# A helical minibinder against a Planctomycetia phospholipase

A glycine sits exposed on one helix of the target, a phospholipase from Planctomycetia (the sequence may represent one domain). Lacking a side chain, it leaves a shallow hollow, with a leucine and a valine on one side and glutamates around the rim.

Target sequence: MASTAELMREIHRLRRFARDLKEQMDRAPLQLKAQQAKVARQEEAANSNLEAIKRLKVTIHDKEVTLKTTHNQIAKHQKQLNEAGAKKEYDALQTEIAGARVKCSELEEESLVAMGESEERAAKAPELEKAAKASKEAFVQYEKESSARMATLKHQLDETQAKVKEVEANVPKNVRSVFDRIVKGKGADAFAPVVDHGCGACRTEIIAQQYNELLMGAFVVCKSCGRILYLPEQAATGNDEAE

Starting binder: SAEEIRAKIAMFEFILRELERRLRRVTRELERTPDGETERREKLEADIEEVRLEIAVYRRVIRRLRARLAAA

All structures and outcomes here are computed predictions, not laboratory measurements.

The binder's second helix lays V57 and R60 over that glycine, G116. Binder V61 and L65 meet target L112, while F12 and Y58 cover target V113. Salt bridges flank this patch: binder K8 pairs with target E108 and E109, R60 with E119 and E120, and R64 with E119. Each candidate is made from the running best, initially this starting design, and compared with it.

## 1. Positions 12 and 60

The first candidate changes F to Q at position 12 and R to N at position 60. Predicted binding is much weaker. Binder F12 rested against target E109 and V113, while R60 covered G116 and paired with E119 and E120. The variant cannot be placed reliably. Losing either the aromatic surface or the charge could be responsible, and neither mutation is kept.

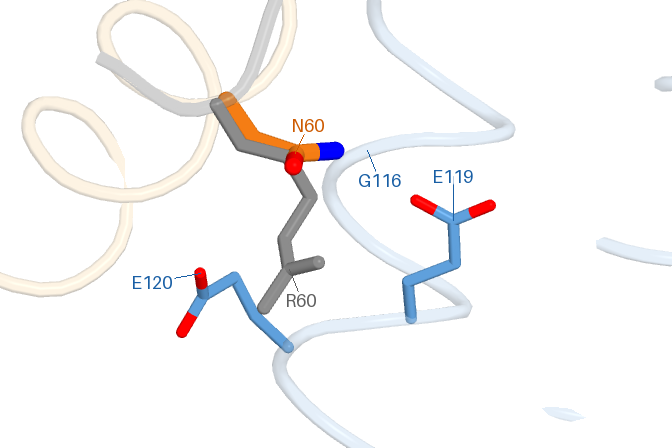
R to N at position 60, overlaid on the earlier pose, with the old side chain gray, the new one orange and target G116, E119 and E120 blue. Each close-up shows one of several predicted models, with close polar atoms joined by dashes; only those that persist from model to model count as bonds in the text.

## 2. Positions 60, 64 and 65

Combining R to E at position 60, R to V at position 64 and L to F at position 65 is predicted to be strongly deleterious. Both binder arginines paired with target E119, and L65 lay against target L112. No dependable pose emerges, plausibly because the salt bridges are forfeited and a negative charge would face the target's glutamates.

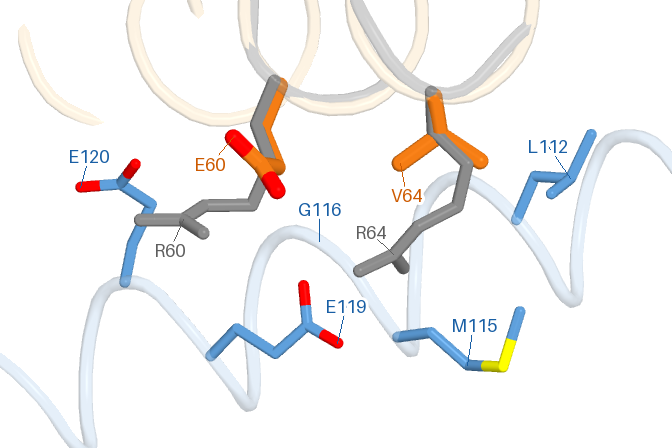
R to E at position 60 and R to V at position 64, overlaid on the earlier pose beside target L112, M115, G116, E119 and E120.

## 3. Positions 60 and 61

With R to A at position 60 and V to L at position 61, the modelled interface deteriorates sharply. Alanine cannot replace the arginine's pairing with target E119 and E120, and leucine may fit poorly where valine met target L112. Both explanations are inferences, since the binder's placement becomes uncertain.

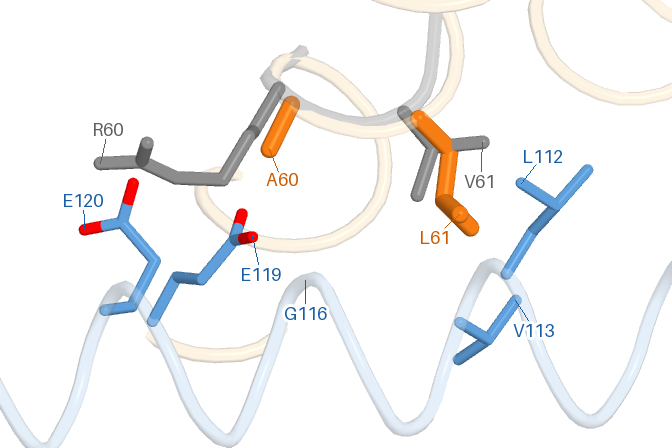
R to A at position 60 and V to L at position 61, overlaid on the earlier pose beside target L112, V113, G116, E119 and E120.

## 4. Positions 61 and 64

This candidate carries V to I at position 61 and R to Q at position 64. Predicted binding is far weaker, with no trustworthy pose. Isoleucine adds only a methylene group beside target L112, while glutamine remains polar but cannot form the salt bridge to target E119. Crowding, lost charge or both may be at work.

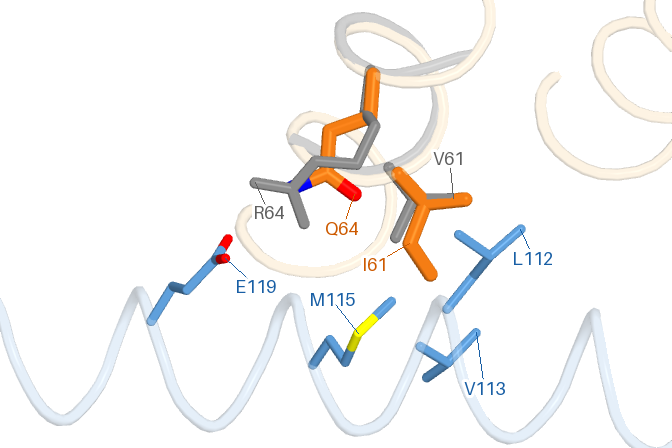
V to I at position 61 and R to Q at position 64, overlaid on the earlier pose beside target L112, V113, M115 and E119.

## 5. Positions 61 and 68

Mutating V to T at position 61 and R to P at position 68 is predicted to be highly deleterious. Binder V61 sat against target L112, which R68 only grazed, and the new contacts are unresolved. Threonine would put a hydroxyl into a nonpolar contact, and proline may disrupt the end of the second helix.

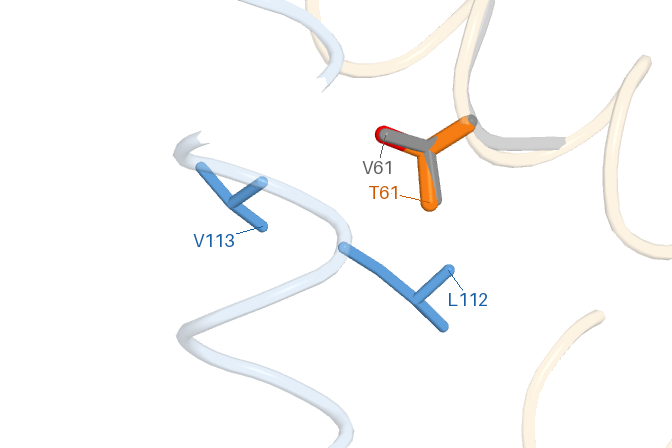
V to T at position 61, overlaid on the earlier pose beside target L112 and V113.

## 6. Positions 12 and 56

The mutations are F to I at position 12 and A to L at position 56. The modelled interface deteriorates greatly, leaving no clear binding mode. Isoleucine may not span target E109 and V113 as the ring did, and leucine may be too large where alanine tucked against target E120.

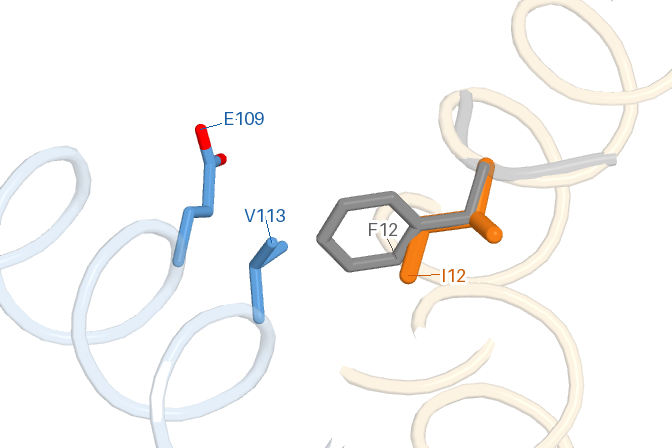
F to I at position 12, overlaid on the earlier pose beside target E109 and V113.

## 7. Positions 8 and 65

After K to R at position 8 and L to K at position 65, predicted binding is much weaker. Binder K8 hydrogen-bonded to target S105 and paired with E108 and E109. Arginine preserves that charge in a different shape, while lysine at 65 brings a charge toward the target's hydrophobic L112. Without a reliable pose, neither can be singled out.

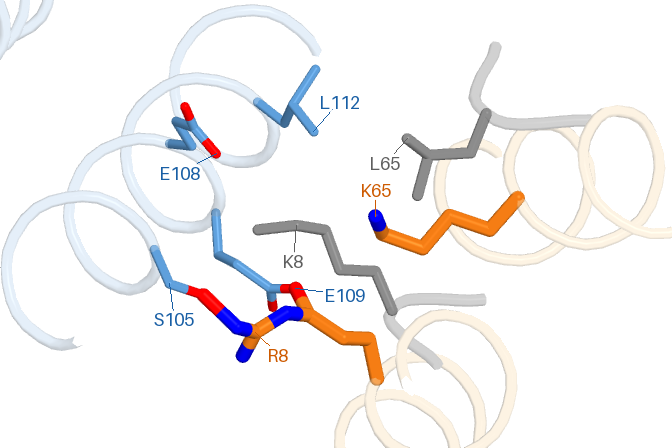
K to R at position 8 and L to K at position 65, with target S105, E108, E109 and L112.

## 8. Positions 11, 42 and 62

Together, M to F at position 11, E to A at position 42 and I to L at position 62 are predicted to be severely deleterious. Of the original residues, only M11 touched the target consistently, at E109. A rigid ring may suit that acidic neighbour poorly, but the variant's docking is too uncertain to tell.

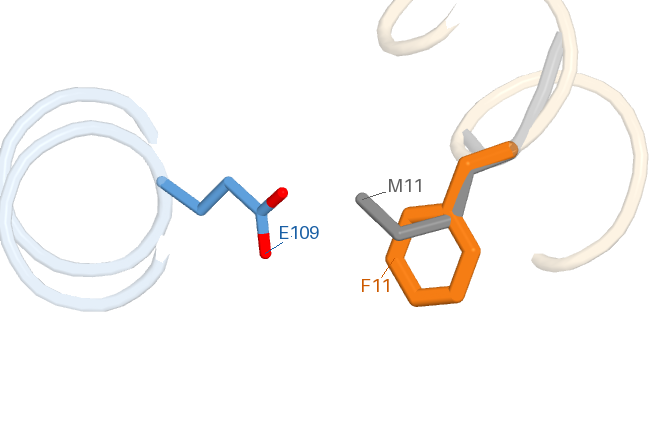
M to F at position 11, overlaid on the earlier pose beside target E109.

## 9. Positions 60 and 64

Here R to K at position 60 accompanies R to Q at position 64. The modelled interface deteriorates steeply and has no settled geometry. Lysine retains a positive charge but lacks the broad guanidinium group that engaged target E119 and E120, and glutamine gives up the neighbouring bridge to E119. A lone lysine appears insufficient for this acidic patch.

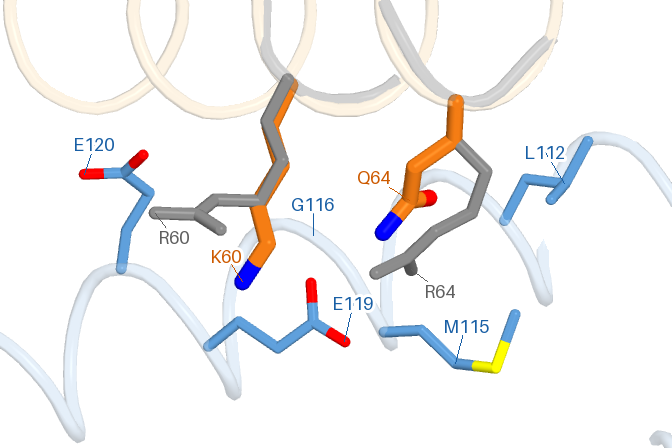
R to K at position 60 and R to Q at position 64, overlaid on the earlier pose beside target L112, M115, G116, E119 and E120.

## 10. Positions 56 and 60

Changing A to T at position 56 and R to S at position 60 makes predicted binding far weaker. Both original residues contacted target E120. No convincing pose remains, perhaps because serine is too short and uncharged to stand in for arginine, or because branched threonine strains the helix.

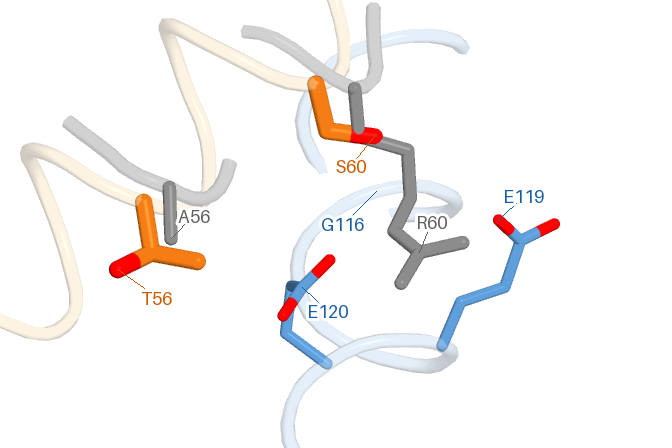
R to S at position 60 and A to T at position 56, with target G116, E119 and E120.

## 11. Positions 11 and 54

The pairing of M to K at position 11 with E to Q at position 54 is predicted to be strongly deleterious. Binder M11 leaned on target E109, E54 had no regular partner, and the variant cannot be positioned with confidence. The contacts do not explain this result, since lysine should complement a glutamate. The starting design remains the running best.

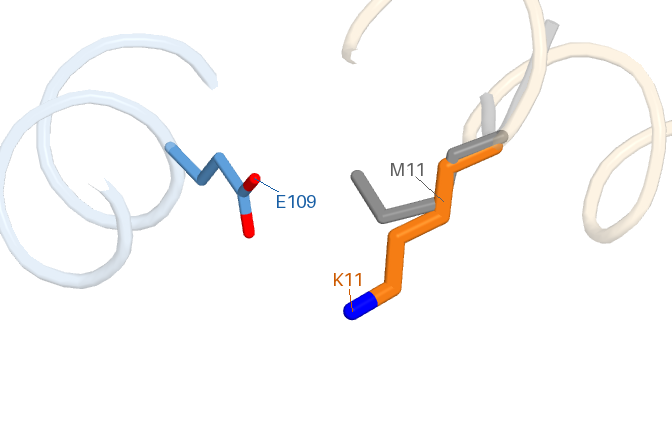
M to K at position 11, overlaid on the earlier pose beside target E109.

## 12. Positions 35 and 38

With D to E at position 35 and T to V at position 38, the modelled interface improves. Position 35 lies in the binder's connecting loop and 38 near the start of its second helix. Neither touches the target consistently before or after, so any effect is presumably indirect, perhaps through the shape of the turn. This candidate becomes the running best.

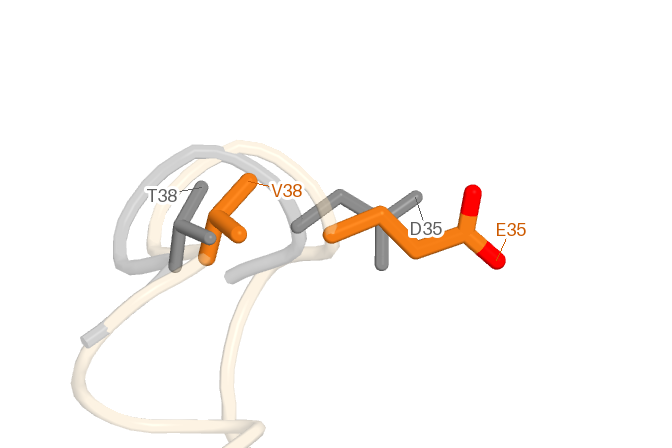
D to E at position 35 and T to V at position 38, with the old binder overlaid on the new pose and no target residue near enough to draw.

## 13. Positions 42 and 61

This candidate carries E to W at position 42 and V to Y at position 61. Predicted binding is weaker. In the running best, binder E42 forms a salt bridge with target R41, whereas W42 finds no lasting partner.

The binder also docks differently. Where V61 met target L112, Y61 lies against target I60, E64, L67, S111 and M115, hydrogen-bonding to S111 and the backbone of I60 and E64. Tyrosine may be too bulky for the original arrangement, though the lost bridge could also matter. Both mutations are dropped.

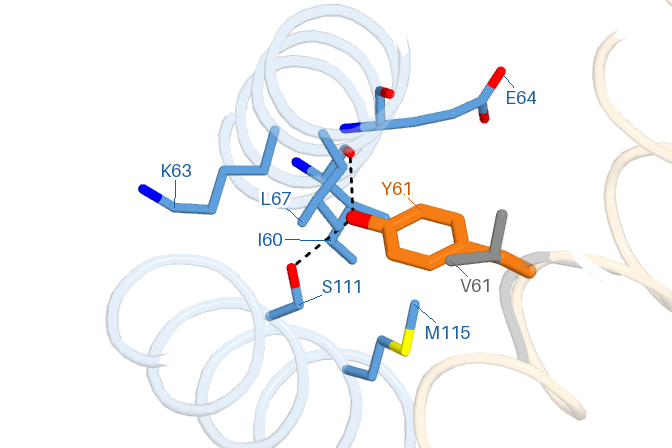
V to Y at position 61, with the old binder overlaid on the new pose beside target I60, K63, E64, L67, S111 and M115.

## 14. Positions 49 and 54

Mutating E to D at position 49 and E to Q at position 54 is predicted to be beneficial. Binder E49 formed a salt bridge with target K124 that the shorter aspartate does not maintain, and position 54 has no persistent contact in either form. The contacts therefore offer no explanation, although a less negative binder may suit this acidic site. Both mutations are carried forward.

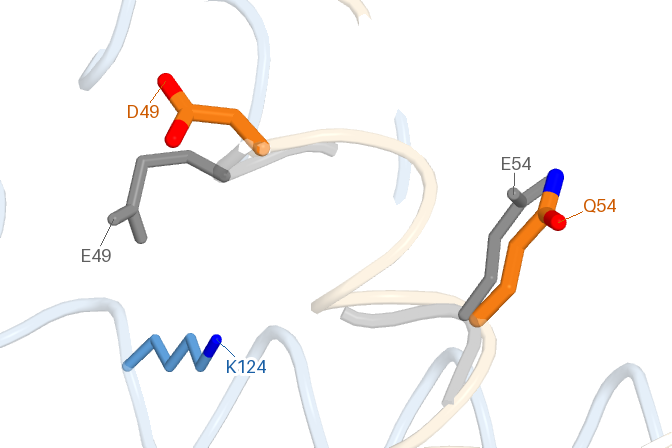
E to D at position 49 and E to Q at position 54, with target K124.

## 15. Positions 11, 19 and 72

The mutations are M to K at position 11, L to Y at position 19 and A to L at position 72. Predicted binding is stronger, and all three are kept. Where methionine simply rested on target E109, K11 forms a salt bridge with it. Positions 19 and 72 make no sustained target contact before or after.

The new bridge is a plausible contributor, but its effect is not isolated. K11 and Q54 also appeared together in candidate 11, with the opposite outcome, so their value seems to depend on the rest of the binder.

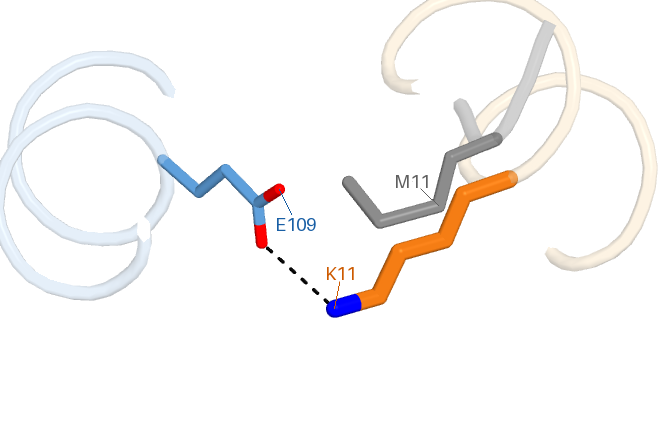
M to K at position 11, with target E109.

## What this target wants from a binder

Candidate 15 is the best design overall, with predicted binding far stronger than at the start. It combines the mutations of candidates 12, 14 and 15.

Final binder: SAEEIRAKIAKFEFILREYERRLRRVTRELERTPEGEVERREKLEADIDEVRLQIAVYRRVIRRLRARLAAL

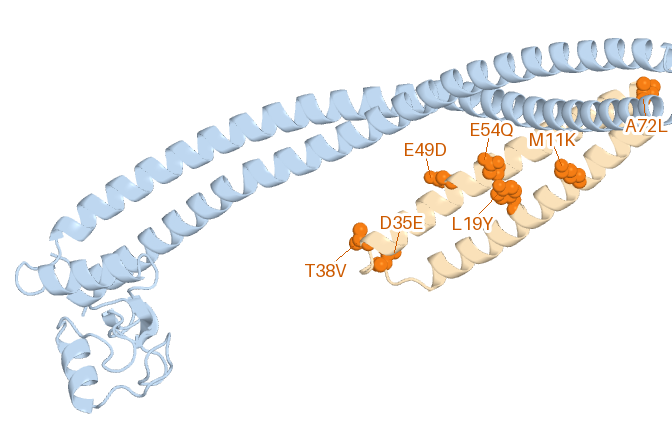
The final complex, with the target pale blue, the binder pale orange and side chains that differ from the start as orange spheres.

The predictions favor a compact nonpolar centre. Binder V57 lies over target G116, A56 sits against E120, V61 and L65 meet L112, and the aromatic F12 and Y58 cover V113. They also favor positive charge on both flanks: binder K8 and K11 for target E108 and E109, and R60 and R64 for the patch formed by E119 and E120. Changes outside this surface can improve the modelled interface as well.

The predictions argue against replacing either arginine, enlarging A56 or V61, giving up the ring at 12, or putting polar groups against target L112. Every candidate that did so has weaker predicted binding, but each carried several mutations, so these cautions rest on combinations and leave the cost of any single change unknown.